Interviewer: The surface this binder covers on bacterial translation initiation factor IF-1 combines a leucine-rich patch, polar loops and an arginine-bearing helix. The binder is a 92-residue helical miniprotein.

The target sequence is: MAKRRSGRAPSRRSADPETRAKREARVGSTKEAALELEGEVVEALPNTMFKIELDNGHEVLGHISGKMRKHYIRILPGDRVTVELSPYDLTRGRITYRYK

The starting binder is: SEEARRLLEEIIRELEKFKNEILKNVKKEEDKEIVRGNFLFFKRTTAFLIKKGKLKKGEEILKLVREFNEEKIFTLDAMVEFTVEFFKIIKQ

Here is the predicted structure of the unmutated complex.
Amino acid sequence: MAKRRSGRAPSRRSADPETRAKREARVGSTKEAALELEGEVVEALPNTMFKIELDNGHEVLGHISGKMRKHYIRILPGDRVTVELSPYDLTRGRITYRYK
Amino acid sequence: SEEARRLLEEIIRELEKFKNEILKNVKKEEDKEIVRGNFLFFKRTTAFLIKKGKLKKGEEILKLVREFNEEKIFTLDAMVEFTVEFFKIIKQ
């Protein structure tokens, strides 16, 4: 006799309403979340890209934000920066602030 | 401490399980590379927190990854959902 697979089949579209609501809330939050971390610029790369070592030891490839570009902010190795990461690829980010 | 080491080991074990299950469902090699990179981030960040004595955050991370493993939804979208919740924990 095959056992019922309720609760285990969340891969099915009939997941209970509470579980579905939690997932939908998380998805909406993902699209609006600012995933910001601080780090140090290690290397300047072509095309205004930078290699950044985050404080947790993780390395990301970052580009300067359009706002910083419009204000002519220069980024140099050794600079401390804030980087906004994408939850879809945590190896790439956008530099949004440079500390003095 | 022995408690911190055990906690980190358990988290890494659960993260590897979650990662490997997602990789089974991912077809494109470029997406597999993204998955591996994101899970490296989770492991490094967790180790960093535990080294700093943030054991409560570590326990929250363990609970989180176990919940995702128990839901058995092993997709890129699940990884993204995990990432958002992970950031909420580390930014507390």

How do they meet?

Designer: Every structure and binding outcome here is a computational prediction, with nothing measured. On the binder's second helix, Phe41 lies against target Leu37, His58, Leu85 and Leu90. Its fourth helix covers target Leu35 and Pro87, and binder glutamates pair with target Arg23 and Arg26. Each variant is compared with the working design, the best binder so far.

Interviewer: Would F41L strengthen the binder's grip?

Designer: No, it weakens the predicted grip. Leucine keeps target His58 and Leu90 but loses Leu37 and Leu85, suggesting it is too small to span the patch.

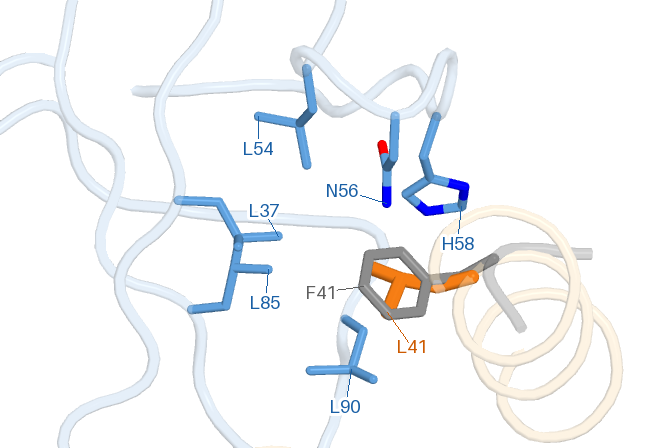
F41L near target Leu37, His58, Leu85 and Leu90, with the old side chain gray, the new one orange and target residues blue. Here and below, any dashes link polar atoms that lie close in one sampled model; some don't hold up in repeat predictions, and the text doesn't count them.

Interviewer: Is the binder worse after N38M?

Designer: No, it is predicted to bind about the same. This second-helix position still touches target Leu90 but loses its hydrogen bond to that backbone. New fourth-helix contacts may compensate, though others disappear.

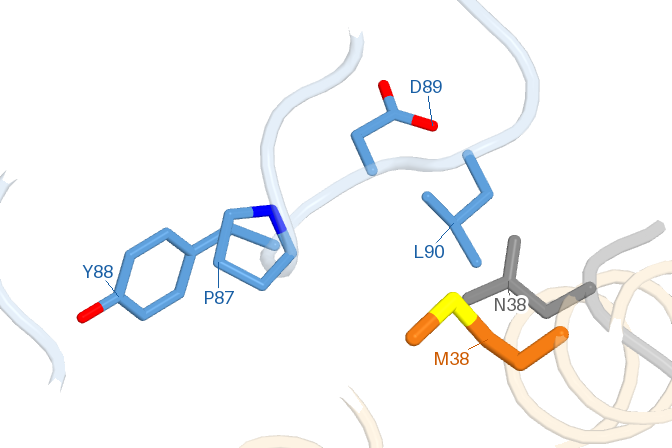
N38M beside target Pro87, Tyr88, Asp89 and Leu90.

Interviewer: Is E71R predicted to strengthen or weaken binding?

Designer: Neither; predicted binding holds about level. Reversing this loop charge removes its salt bridge to target Arg26, and binder Glu81 loses its bridges too. Those pairings seem to contribute little overall.

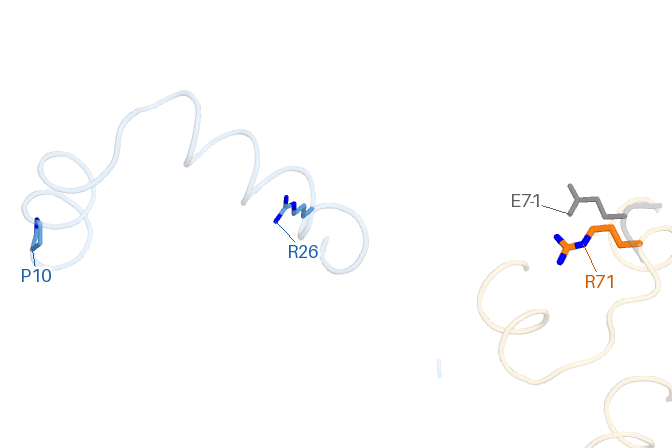
E71R with target Pro10 and Arg26.

Interviewer: Briefly, how does F41N+T45Y change binding?

Designer: It erodes predicted binding severely, leaving no reliable placement on the target. Asparagine replaces the ring covering the leucines, while bulky tyrosine replaces a threonine that hydrogen-bonds to target Asn56. Either could be responsible.

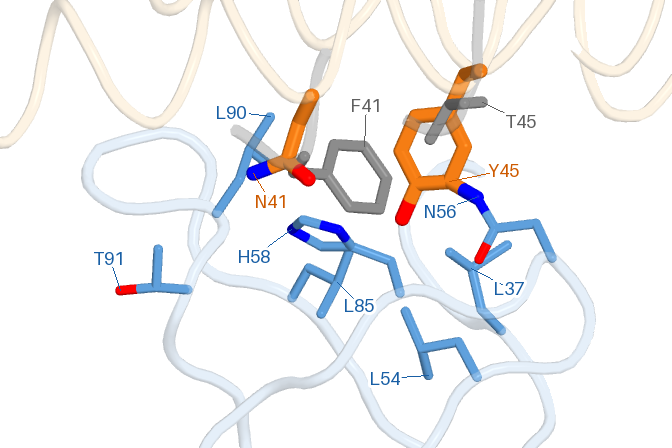
F41N+T45Y with target Leu37, Asn56, His58 and Leu90.

Interviewer: Would F41Q+R44N tighten the grip?

Designer: No, the modelled grip weakens. Binder Gln41 hydrogen-bonds to target His58 but loses Leu37 and Leu85, while binder Asn44, like the arginine, only grazes the surface. The lost packing echoes F41L, although the two mutations aren't separated here.

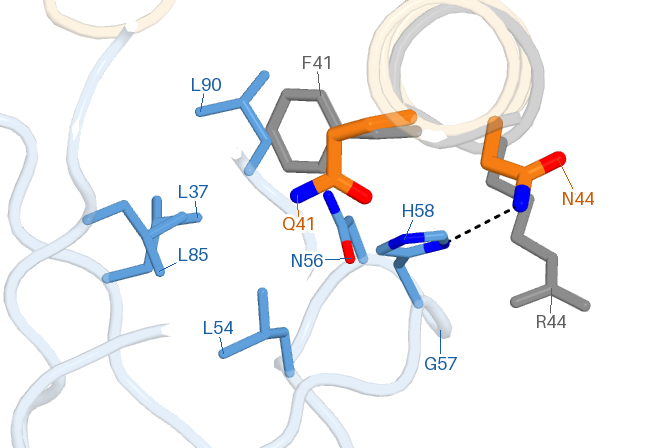
F41Q+R44N near target Leu37, Asn56, His58 and Leu85.

Interviewer: Does R44E make a worse binder than the working design?

Designer: No, computed binding is about the same. Where arginine skims the target from Asn56 to Glu59, glutamate hydrogen-bonds to target His58. An exposed bond may barely repay the cost of displacing water.

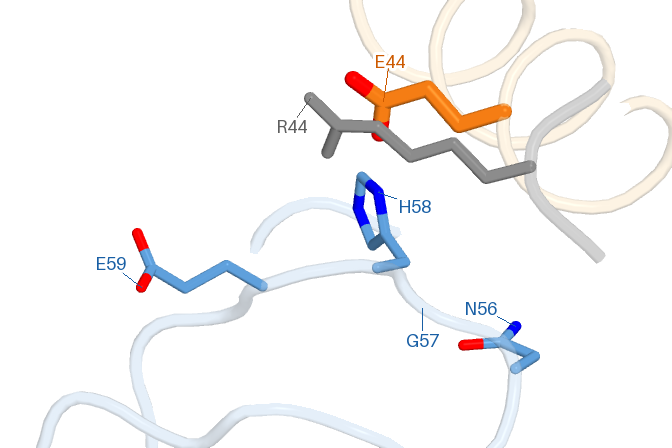
R44E beside target Asn56, Gly57, His58 and Glu59.

Interviewer: Should we expect F48H to strengthen or weaken binding?

Designer: Neither; the prediction hardly moves. On the second helix, histidine preserves the ring's contacts with target Asp55 and Asn56. It adds a hydrogen bond to the Asp55 backbone, without evident benefit.

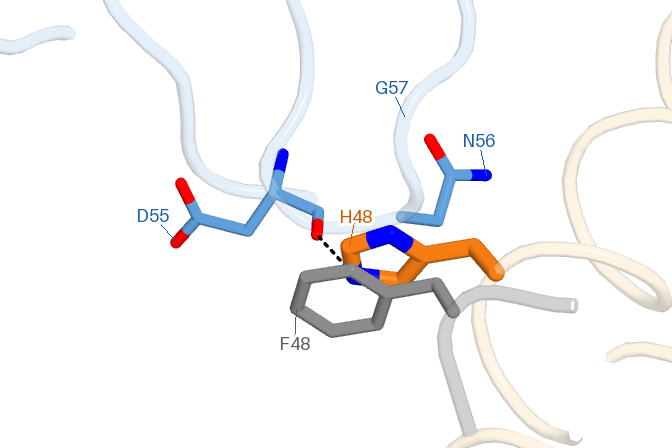
F48H against target Asp55, Asn56 and Gly57.

Interviewer: What does T83Y do to binding?

Designer: It erodes predicted binding. On the fourth helix, tyrosine keeps target Pro87 and Leu90, reaches Leu35 and bonds to the Pro87 backbone. However, binder Val80 loses target Pro87, so the larger ring may disturb neighboring packing.

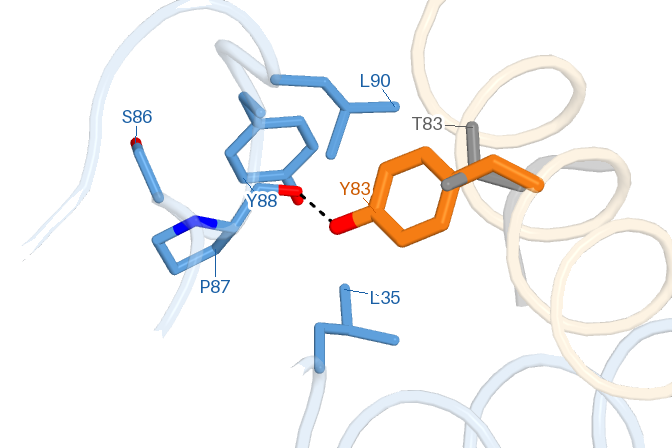
T83Y among target Leu35, Pro87 and Leu90.

Interviewer: Would I90R strengthen the hold on the target?

Designer: No, predicted binding stays roughly where it is. Near the end of the fourth helix, arginine rests against target Leu37, which isoleucine only brushes. Binder Lys91 loses its bond to the target Glu36 backbone, perhaps cancelling any gain.

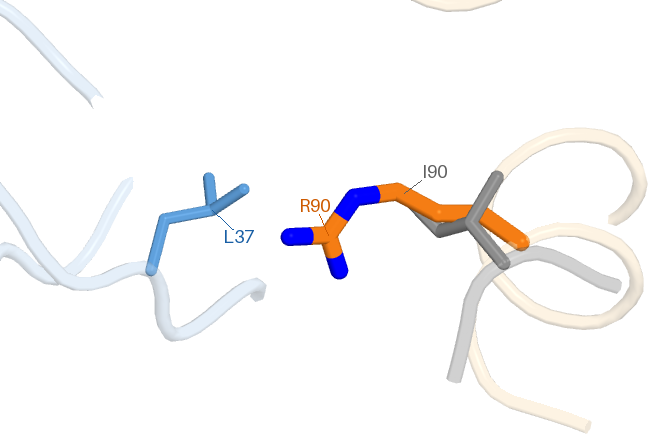
I90R beside target Leu37.

Interviewer: Is the binder worse with I90W?

Designer: No, it is expected to bind similarly. Tryptophan reaches target Leu37 and Asn56, while binder Ile73 loses target Arg23. Extra bulk here seems tolerated but unrewarded.

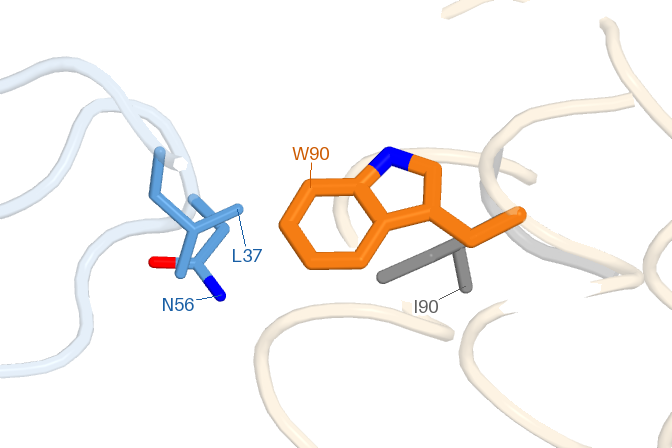
I90W with target Leu37 and Asn56.

Interviewer: Is E30K predicted to help or hurt binding?

Designer: Neither; predicted binding is much the same. Neither side chain at this second-helix position steadily touches the target, which probably explains why reversing the charge matters so little.

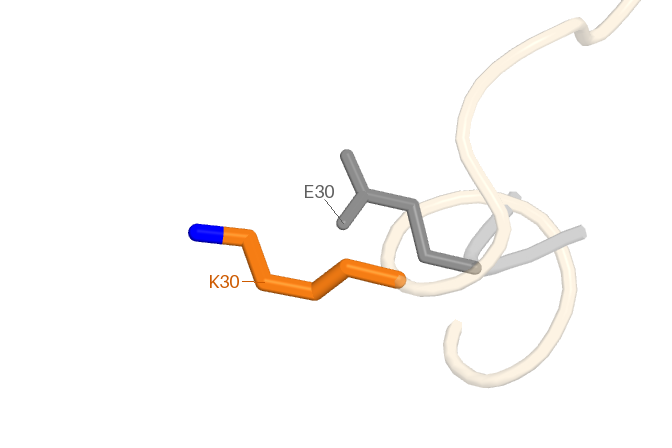
E30K, with no target residue close enough to draw.

Interviewer: How does E71S change binding?

Designer: It leaves computed binding as is. Serine gives up the salt bridge to target Arg26 and merely grazes Arg13. As with E71R, that bridge looks dispensable.

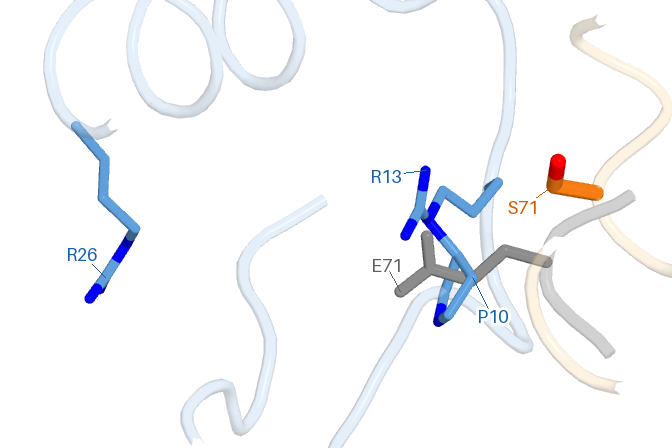
E71S near target Pro10, Arg13 and Arg26.

Interviewer: Would F48Y improve the grip?

Designer: No, the modelled grip stays about level. Tyrosine covers target Asp55 and Asn56 as phenylalanine and histidine do, suggesting that this loop accepts various flat rings.

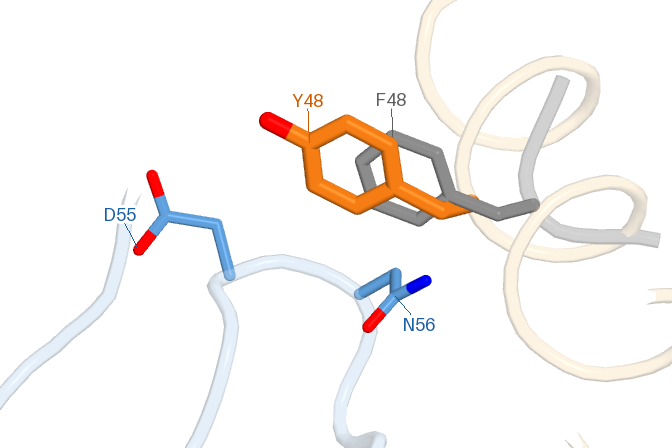
F48Y against target Asp55 and Asn56.

Interviewer: Is the binder worse after R44K?

Designer: No, it is predicted to bind better, and R44K enters the working design. Arginine's glancing contact becomes a hydrogen bond to the target Gly57 backbone and packing against His58. Lysine's slimmer tip may fit this loop better, with an amine that can donate to a carbonyl as glutamate cannot. Binder Phe87 also trades target Leu37 for Ala33 and Ala34, so the gain may not be wholly local.

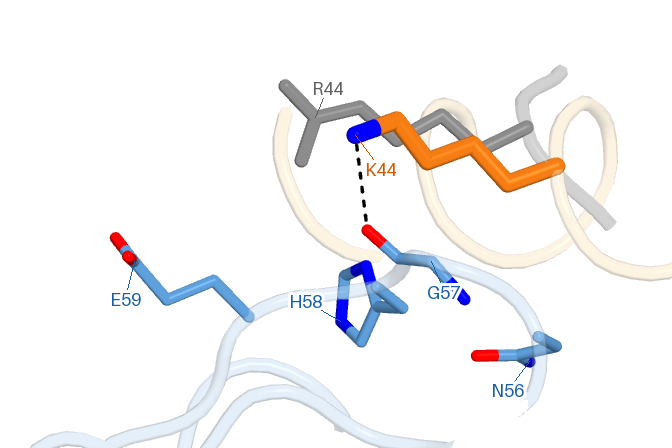
R44K beside target Asn56, Gly57, His58 and Glu59.

Interviewer: Is T46S predicted to strengthen or weaken binding?

Designer: Neither; predicted binding roughly matches the R44K working design. Removing this second-helix methyl group changes no target contact, and threonine stays.

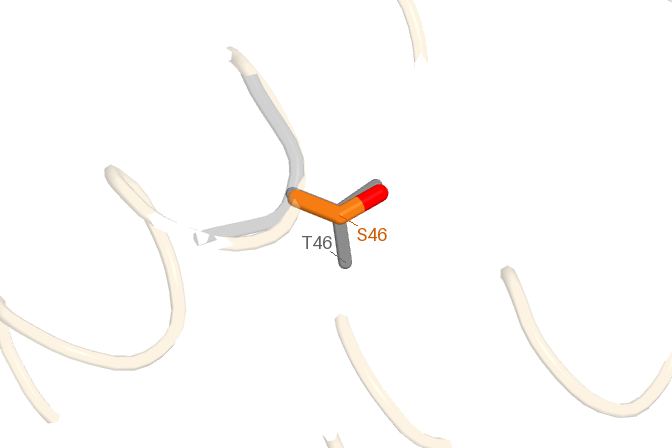
T46S, with the old binder laid onto the new pose and no target residue close enough to draw.

Interviewer: How does G58I+E81L change binding?

Designer: It boosts predicted binding, and both mutations carry forward. On the fourth helix, Leu81 keeps glutamate's packing against target Arg23 and Val27 but gives up the salt bridges to Arg23 and Arg26. Leucine may suit the valine and the arginine's hydrocarbon stem. Binder Ile58 has no steady target contact, though replacing glycine could stabilize the third helix. Neither mutation can take the credit alone.

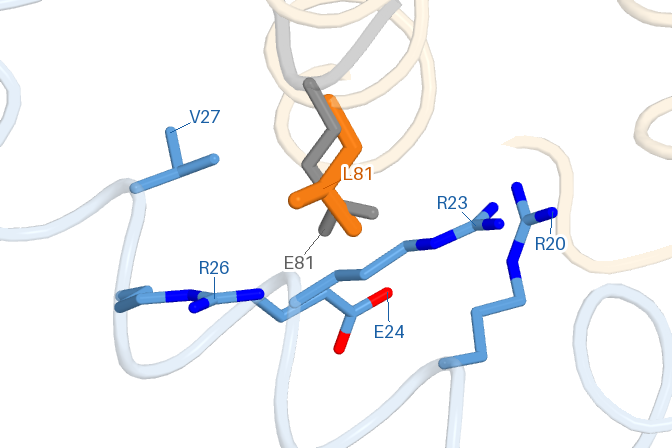
E81L near target Arg23, Arg26 and Val27.

Interviewer: Would F48I+E67D strengthen the grip?

Designer: No, the predicted grip is far weaker, and the binder shifts. Its Ile48 keeps target Asn56 but loses Asp55, and its fourth helix loses contacts with target Ala34, Leu35 and Pro87. Binder position 67 has no steady contact either way, but aspartate is less favorable in helices. That, the missing ring, or both could matter.

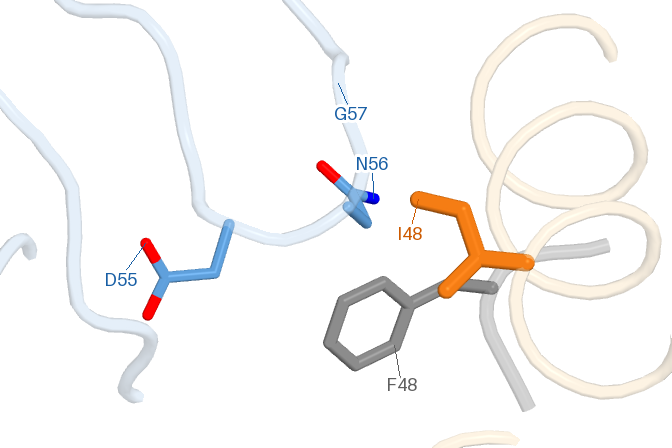
F48I beside target Asp55, Asn56 and Gly57.

Interviewer: Does E70P leave a worse binder than the working design?

Designer: No, it is predicted to bind better, so E70P is kept. This loop position has no steady target contact before or after. The binder shifts, its Asn38 gaining a bond to the target Pro87 backbone and its Phe42 leaving target Leu90. Proline may stiffen the loop, but the contacts don't clearly explain the gain.

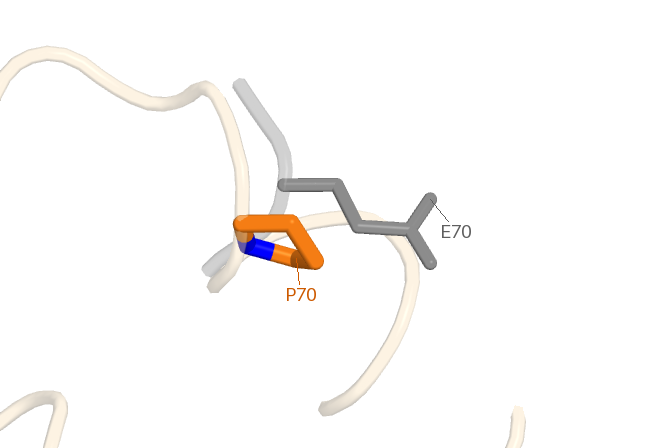
E70P, with the old binder laid onto the new pose and no target residue near enough to show.

Interviewer: Is D77W+T83Y predicted to strengthen or weaken binding?

Designer: To weaken it greatly, with no dependable bound arrangement. Tryptophan replaces a fourth-helix aspartate that now pairs with target Arg26, and tyrosine replaces the threonine against target Pro87 and Leu90. T83Y alone is unfavorable in the starting binder, but D77W's share is unknown.

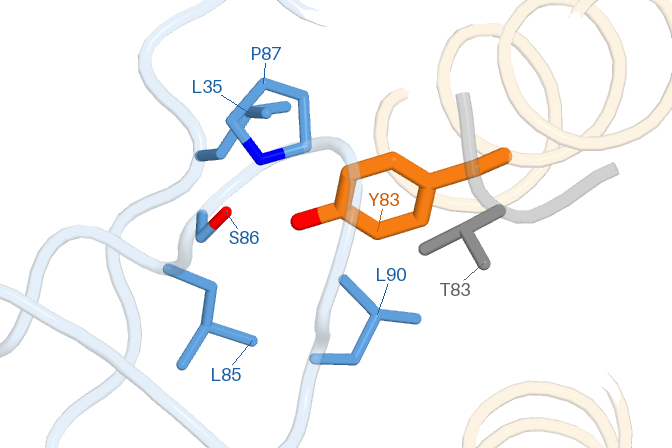
T83Y with target Leu35, Leu85, Pro87 and Leu90.

Interviewer: Which design comes out best overall?

Designer: The one carrying R44K+G58I+E70P+E81L. It is predicted to bind far better than the start, with a confidently modelled interface.

Its sequence is: SEEARRLLEEIIRELEKFKNEILKNVKKEEDKEIVRGNFLFFKKTTAFLIKKGKLKKIEEILKLVREFNPEKIFTLDAMVLFTVEFFKIIKQ

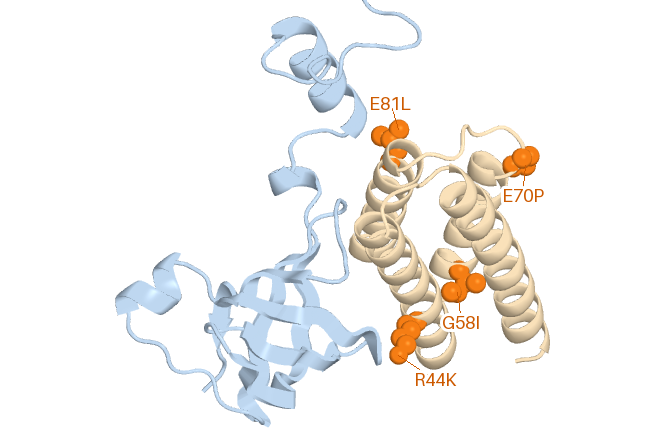
The final complex, with the target pale blue, the binder pale orange and side chains that differ from the start as orange spheres.

Interviewer: What does this target want from a binder?

Designer: On the binder's second helix, the predictions favor phenylalanine at 41 spanning the target's leucines, lysine at 44 reaching the target Gly57 backbone, and probably a ring at 48 over target Asp55 and Asn56. On the fourth helix, they favor compact threonine over tyrosine at 83. Binder Phe87 spreads across target Leu35, Leu85 and Leu90, and binder Asp77 pairs with target Arg26, though neither is varied alone. Proline at 70 is favored, as are Ile58 and Leu81 together.

The predictions argue against smaller or polar residues at 41, tyrosine's bulk at 83, and F48I+E67D. The starting salt bridges appear negotiable, and an added contact is no guarantee of better predicted binding.